The target is protease inhibitor Inh from Litoreibacter.

Target sequence: MRRRGAALDAKPRGAHLAAMKRFCLFALLALPAQAETKMTATQFGAFSEGYTVFFNRHGAPYGAEQYLKNKQVIWSFLDGTCQRGIWFGERDEICFLYDDQPDALCWYFFDDGQRKSARIVGDDPADDLVVSGQSKSPLSCPGPDVGVSYRP

Starting minibinder sequence: NAYDSPEEYIASLERELAELENSDDADDDDVKEARETLRQQLRLLYRWLRRGGGRNRRRRRRRRRHPHRRPQ

Predicted structure:
Amino acid sequence: MRRRGAALDAKPRGAHLAAMKRFCLFALLALPAQAETKMTATQFGAFSEGYTVFFNRHGAPYGAEQYLKNKQVIWSFLDGTCQRGIWFGERDEICFLYDDQPDALCWYFFDDGQRKSARIVGDDPADDLVVSGQSKSPLSCPGPDVGVSYRP
Amino acid sequence: NAYDSPEEYIASLERELAELENSDDADDDDVKEARETLRQQLRLLYRWLRRGGGRNRRRRRRRRRHPHRRPQ
């Protein structure tokens, strides 16, 4: 179940297309009910506070966000710049307000037991961010000297 | 958690700020910094409310697309 990339199911370990169909008729009809679960604001706060969280997009490093007390955040695209802001929960969304932005940007955060991911509300799932790691170390802001040292 | 909504979050920050403004420790540098942080957080939230808060993100009659910004 770990590497649920769609292509990995092509392997023939009982996974010939016909064999998999027959086995799923009984026990496995219940097993595939596992779906992504949206994280609540409480769960997200517990996961994030005190950490710098790293995000990949399309399998490559995309950015990192440091989570401080009182829902404070510092975001970087890992390009030597940082943006400060806050987050808050609203229903099933995690919304971010940055100092220089007039509107909140709201996300769903998902947890499937193996990894966490994030989707801008209304966006294509193909563009989801995937959490690649956490660190207790703060972001180095400002300055271009931080780019390559954030390898997750 | 007690503030699963922006309104509860604002109220909690306002309460915390008021407590720090009235504390015996008000002259402490860490307490001064905490007050300023709370004021900045509240400024962001009040600005967001003045723009309609959560009511704007799904009630726009025009198809104004939110610029795709990726804070993360």

All structures and binding effects described here are computed predictions, not measurements.

## Variant 1: E16S and Q72K

Binder Glu16 grazes target Asn70, and Gln72, at the binder's tail end, has no steady contact. What's the likely effect of E16S with Q72K?

Prediction: Likely a loss in binding, so the starting design remains the parent sequence. Ser16 has no steady partner, and Lys72 only brushes target Arg57. Pairing those positive charges may be unhelpful, but such faint contacts explain little.

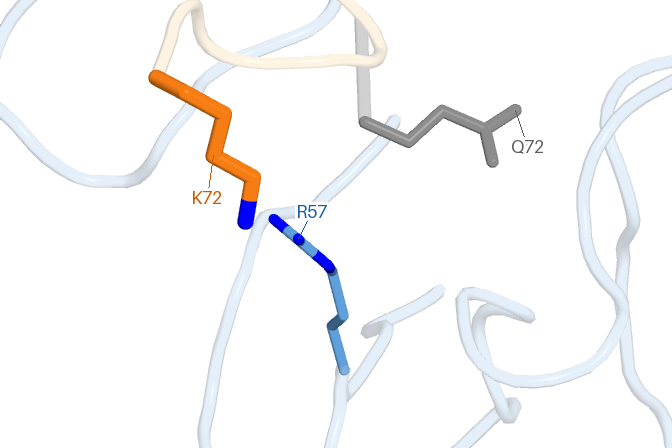
Q72K near target Arg57, with the old side chain overlaid in gray, the new one in orange and the target in blue. In every panel, a dashed line is a polar contact in that particular model; the text goes by what most predictions agree on, which may be fewer bonds.

## Variant 2: R47L and R69T

Arg47, in binder helix 2, hydrogen-bonds to the backbone of target Tyr98, Asp99 and Gln101. Tail residue Arg69 skims target Leu105 and Ile120. What's the binding verdict on R47L with R69T?

Prediction: Unfavorable, with much weaker binding expected. No reliable bound structure emerges. Leucine's side chain cannot donate hydrogen bonds, which makes R47L the likelier cause, though it is not tested alone.

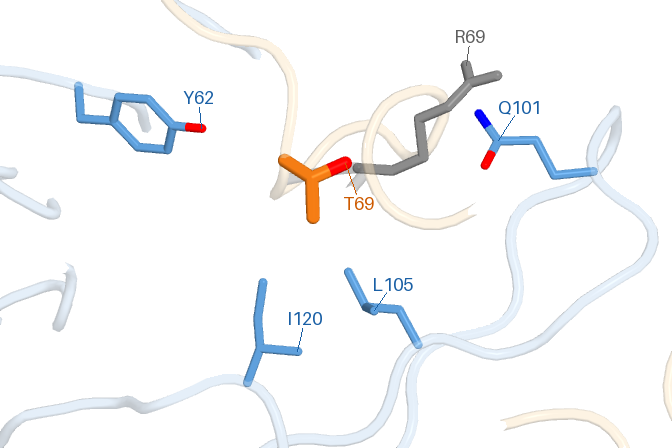
R69T with target Tyr62, Gln101, Leu105 and Ile120.

## Variant 3: L38F and H66N

Leu38, in binder helix 2, lightly touches target Asn70, while His66 in the tail rests against target Leu105. Do L38F and H66N strengthen binding to the target?

Prediction: No, modelled binding gets weaker. Phe38 and Asn66 keep the same partners as the residues they replace, so the contacts do not explain the loss.

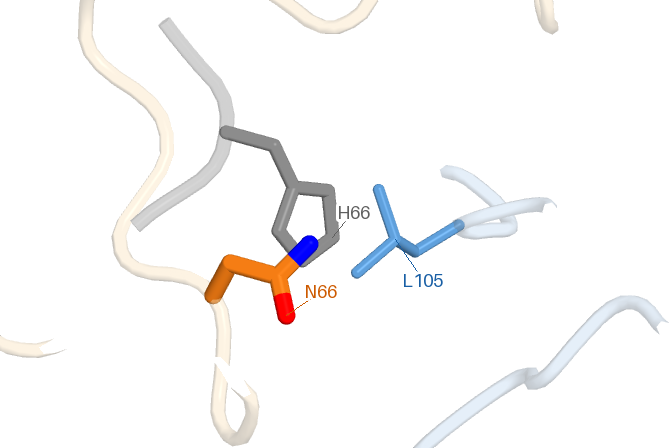
H66N beside target Leu105, with the old binder overlaid.

## Variant 4: D4L, P6A, R69Y and Q72R

Binder Asp4 grazes target Ala41, Thr42 and Gly89 through Arg91, and Pro6 in helix 1 sits against target Phe88 and Glu90. In the tail, Arg69 skims target Leu105 and Ile120, while Gln72 is free. What's the likely effect of D4L, P6A, R69Y and Q72R together?

Prediction: Likely a loss in binding. Yet Leu4 and Ala6 form backbone hydrogen bonds to target Arg91 and Glu90, respectively, and Arg72 makes a salt bridge with target Asp127. Binder Trp48 and His66 also gain contacts, while Tyr69 stays peripheral. Losing proline's rigidity may outweigh these gains, but the contacts alone do not account for the result.

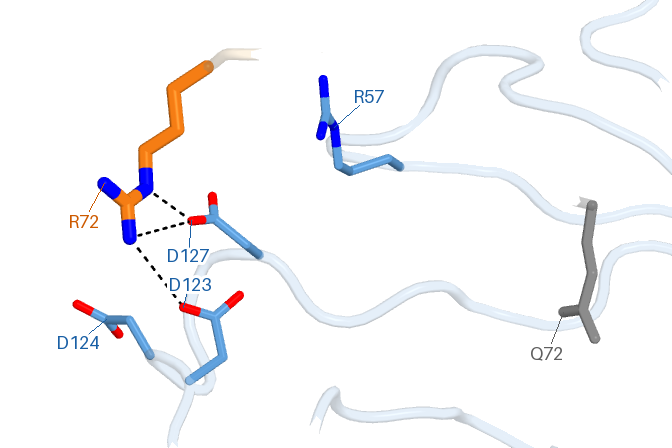
Q72R among target Arg57, Asp123, Asp124 and Asp127, with the old binder overlaid.

## Variant 5: L45F and Q72H

Leu45, in binder helix 2, nestles against target Ile86 and Phe88, and binder Gln72 has no lasting partner. What's the binding verdict on L45F with Q72H?

Prediction: Unfavorable, with far weaker computed binding. The binder cannot be placed on the target with confidence. A plausible reading is that a rigid phenyl ring crowds a hydrophobic patch that leucine fits well.

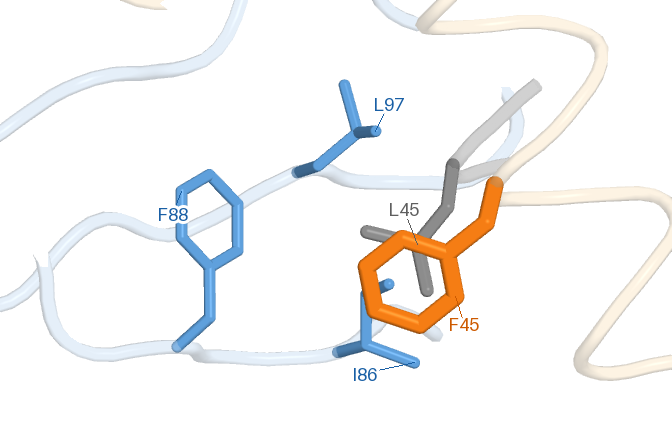
L45F with target Ile86, Phe88 and Leu97.

## Variant 6: R69K and R70P

In the binder's tail, Arg69 brushes target Leu105 and Ile120, and Arg70 lies against target Tyr62 and Phe77. Do R69K and R70P strengthen binding?

Prediction: No, predicted binding stays about the same, and neither substitution is kept. Lys69 grazes target Tyr62 and Phe77, and Pro70 grazes target Trp75, Phe77 and Leu105. The packing of binder Arg70 appears to be dispensable.

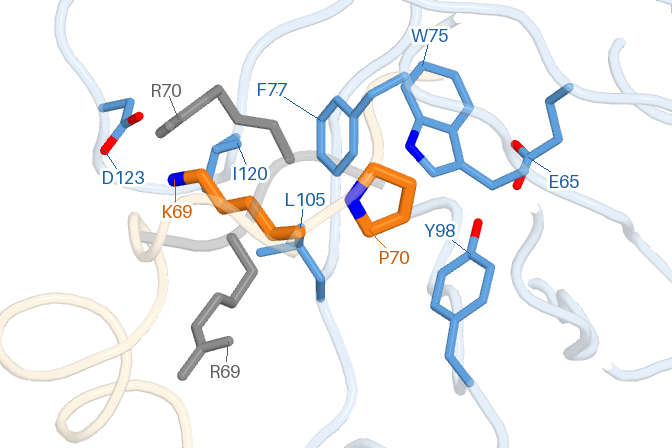
R69K and R70P with target residues including Trp75, Phe77, Leu105 and Ile120.

## Variant 7: Y3N and R47M

Tyr3, in the binder's opening loop, leans on target Lys71, while binder Arg47 bonds to the backbone of target Tyr98, Asp99 and Gln101. What's the likely effect of Y3N with R47M?

Prediction: Likely a loss in binding. Asn3 only just reaches target Lys71 and Gly89, and Met47 holds no steady contact. Like leucine, methionine cannot replace arginine's hydrogen bonds, although losing the tyrosine ring may also contribute.

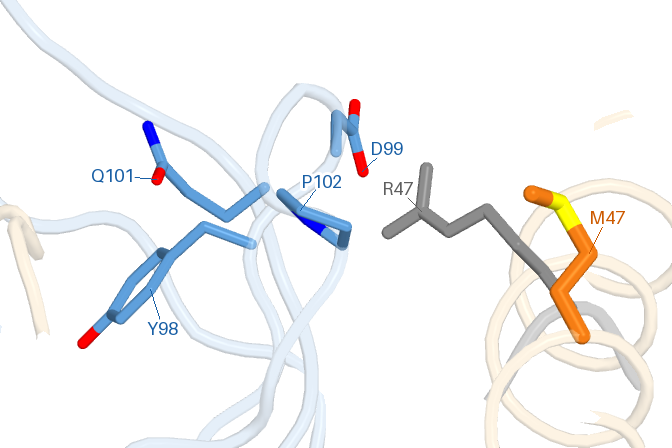
R47M with target Tyr98, Asp99, Gln101 and Pro102.

## Variant 8: D4P and R70P

Binder Asp4 sits loosely by target Ala41, Thr42 and Gly89 through Arg91, and binder Arg70 rests on target Tyr62 and Phe77. What's the binding verdict on D4P with R70P?

Prediction: Unfavorable, with much weaker binding expected. The complex has no dependable arrangement. Because R70P is tolerated in variant 6, suspicion falls on Pro4, which may restrict the backbone leading into helix 1.

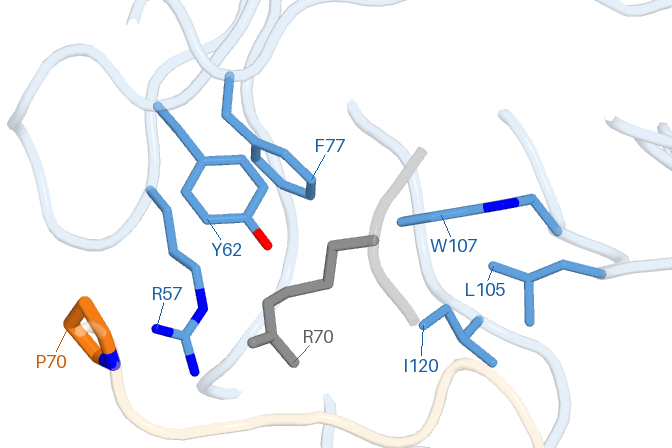
R70P, overlaid on the earlier complex, near target Tyr62, Phe77, Leu105 and Trp107.

## Variant 9: R57E and R69E

Arg57, in binder helix 3, forms a salt bridge with target Glu93 but also lies near the positive target Arg91. Binder Arg69 skims target Leu105 and Ile120. Do R57E and R69E strengthen binding?

Prediction: Yes, they strengthen modelled binding, and both enter the parent sequence. Glu57 settles against target Cys106, Glu69 has no steady partner, and binder Asn56 gains a hydrogen bond to target Asp103. Reducing the positive charge of this arginine-rich segment may help. Any relief near target Arg91 seems partial, since binder Arg58 now approaches it.

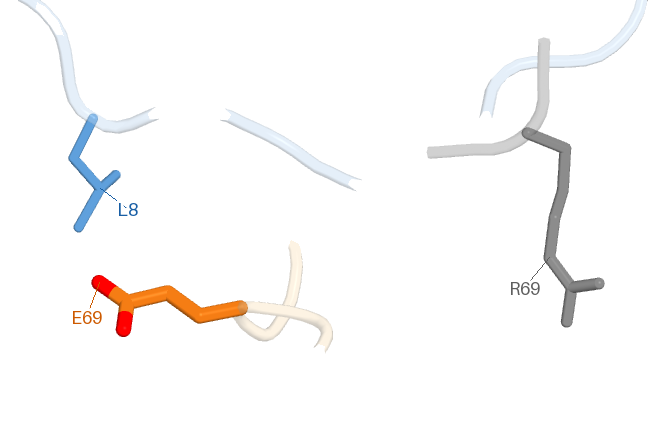
R69E near target Leu8, with the old binder overlaid.

## Variant 10: P6A and Y9M

In binder helix 1, Pro6 contacts target Phe88 and Glu90. Tyr9 lies against target Asn70, Lys71 and Phe88 and hydrogen-bonds to the Asn70 backbone. What's the likely effect of P6A with Y9M?

Prediction: Likely a large loss in binding. Ala6 still meets target Phe88, and Met9 touches target Lys71, Ile86 and Phe88 without a hydrogen bond. The binder shifts: its Ser5 gains a backbone bond to target Gly89, but its Gln41, Leu44 and Arg47 all lose contacts. Removing a polar anchor and a rigid proline together may unseat helix 2 as well.

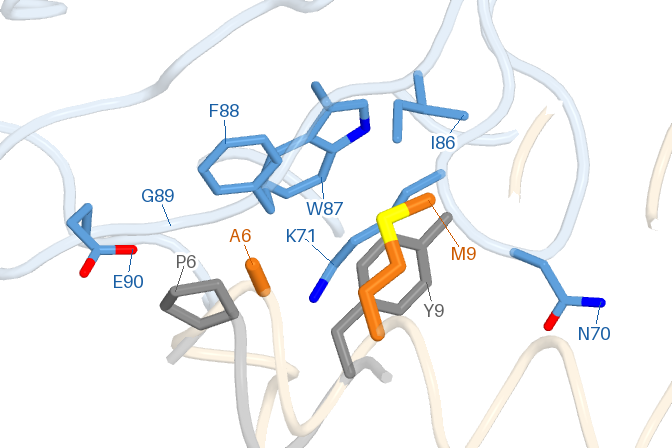
P6A and Y9M with target Asn70, Lys71 and Ile86 through Glu90.

## Variant 11: S5H and R61W

Binder Ser5 grazes target Gly89. Arg61, in helix 3, makes a salt bridge with target Glu93 and rests on target Val121. What's the binding verdict on S5H with R61W?

Prediction: Unfavorable, with far weaker computed binding. No trustworthy placement is found. Tryptophan cannot preserve the salt bridge, and histidine may crowd the target near Gly89, so either could be responsible.

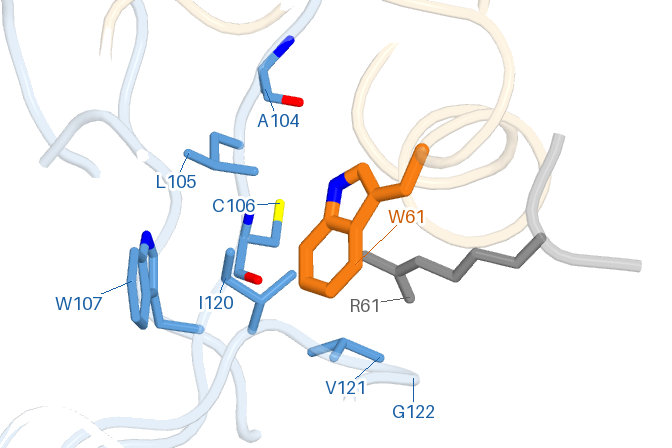
R61W, overlaid on the earlier complex, near target Ala104 through Trp107 and Ile120 through Gly122.

## Variant 12: P6A, Y9W, N56A and E69Y

Binder Pro6 and Tyr9 both contact target Phe88, with Tyr9 also bonding to target Asn70. Binder Asn56 hydrogen-bonds to target Asp103, and Glu69 in the tail is free. Do P6A, Y9W, N56A and E69Y strengthen binding?

Prediction: No, predicted binding gets much weaker. The structure is too uncertain to show new contacts. Tryptophan may be too bulky for position 9, and P6A again accompanies a loss, but their effects cannot be separated.

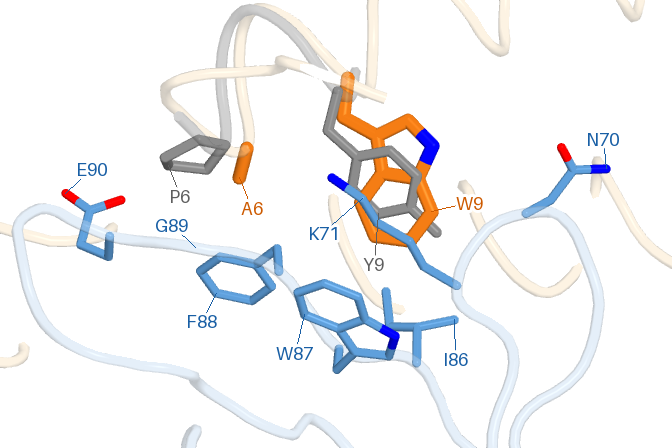
P6A and Y9W with target Asn70, Lys71 and Ile86 through Glu90.

## Variant 13: Y3L and R60H

Binder Tyr3 lies along target Lys71, and Arg60 in helix 3 forms a salt bridge with target Asp103. What's the likely effect of Y3L with R60H?

Prediction: Likely a large loss in binding. Neither new side chain keeps a steady contact. The binder moves, bringing its Asp4 against target Ala41 and its Glu57 against target Ala104. Histidine, shorter and mostly neutral, is probably a poorer partner for aspartate, and the missing tyrosine may add to the cost.

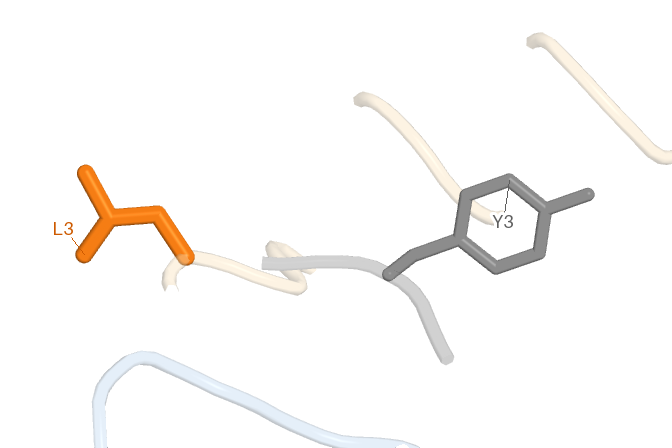
Y3L, with the old binder overlaid and no target residue near enough to draw.

## Variant 14: Y9I and L45I

Binder Tyr9 contacts target Asn70, Lys71 and Phe88, and binder Leu45 covers target Ile86 and Phe88. What's the binding verdict on Y9I with L45I?

Prediction: Unfavorable, with much weaker binding expected. No convincing complex results. Isoleucine offers no side-chain hydrogen bond at position 9, and its branch near the backbone may suit both helices poorly.

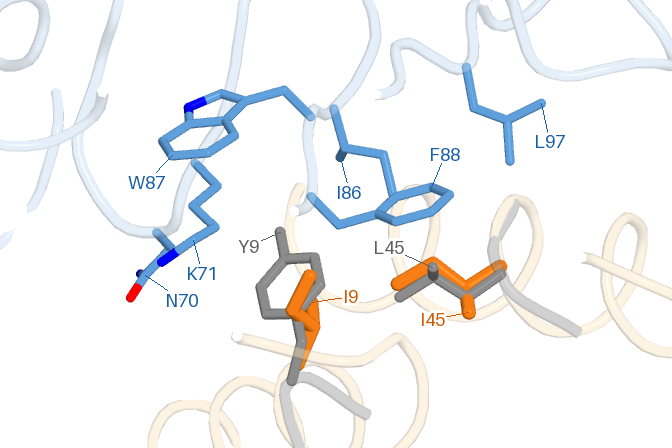
Y9I and L45I with target residues including Asn70, Ile86, Phe88 and Leu97.

## Variant 15: Y9Q, T37N, W48Y and E69T

Binder Tyr9 bonds to the backbone of target Asn70. In helix 2, Thr37 brushes target Gln72, and Trp48 rests on target Phe88 and Leu97. Binder Glu69 has no steady contact. Do Y9Q, T37N, W48Y and E69T strengthen binding?

Prediction: Yes, they strengthen computed binding, and all four join the parent sequence. Gln9 hydrogen-bonds to the backbone of target Trp87, and Asn37 to target Arg84. Tyr48 keeps the aromatic packing, reaches target Ala104 and hydrogen-bonds to target Glu90, while Thr69 only skims the surface. The new polar bonds plausibly outweigh contacts lost by binder Gln41, Arg47 and Arg51, though no single substitution can take the credit.

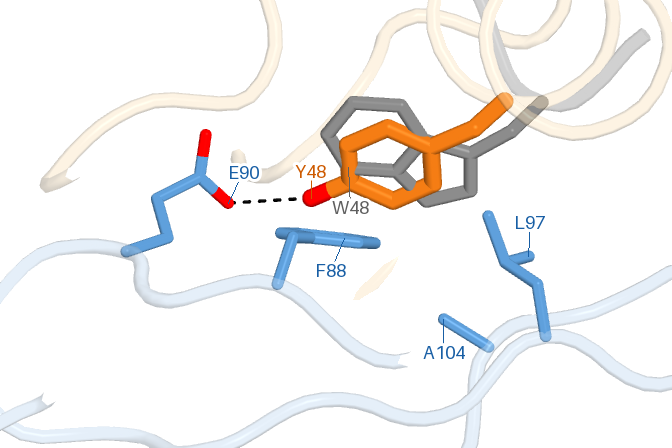
W48Y with target Phe88, Glu90, Leu97 and Ala104.

## Variant 16: N56A and R70P

Asn56, in binder helix 3, now has no steady partner, and binder Arg70 leans on target Tyr62. What's the likely effect of N56A with R70P?

Prediction: Likely a gain in binding, and both substitutions are kept. Ala56 has no lasting contact, Pro70 grazes target Phe77, and the binder shifts. These contacts do not explain the gain, though alanine may stabilize the helix.

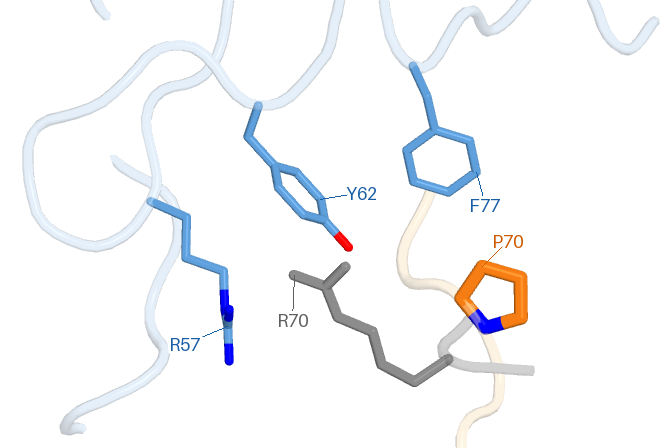
R70P with target Arg57, Tyr62 and Phe77.

## What the predictions favor

Variant 16 is the best design overall, with far better predicted binding than the start. It carries Y9Q, T37N, W48Y, N56A, R57E, R69T and R70P.

Final sequence: NAYDSPEEQIASLERELAELENSDDADDDDVKEARENLRQQLRLLYRYLRRGGGRAERRRRRRRRHPHTPPQ

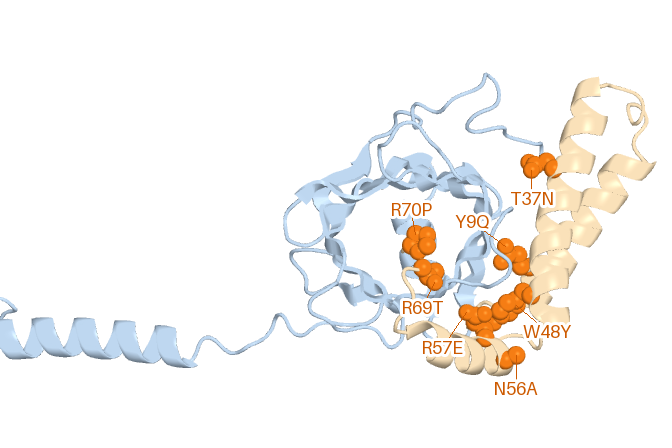
The whole final complex, with the target in pale blue, the binder in pale orange and the substituted side chains as orange spheres.

The predictions favor covering the target's hydrophobic patch of Ile86, Phe88 and Leu97 with binder Pro6, Leu44, Leu45 and an aromatic residue at position 48. Tyrosine there can both cover the patch and bond to target Glu90.

Around this patch, they favor side chains that hydrogen-bond to the target's backbone: binder Gln9 to target Trp87, and binder Arg47 to target Tyr98 and Gln101. Positive charge appears most useful opposite acidic residues, with binder Arg51 and Arg60 facing target Asp103 and binder Arg61 facing target Glu93. Binder positions 57, 69 and 70 can do without arginine.

Since every variant combines substitutions, the cautions are inferences. The predictions argue against replacing binder Tyr3, Pro6, Arg60 or Arg61, and against proline at position 4. They also disfavor methionine, isoleucine or tryptophan at 9, phenylalanine or isoleucine at 45, and a nonpolar side chain at 47.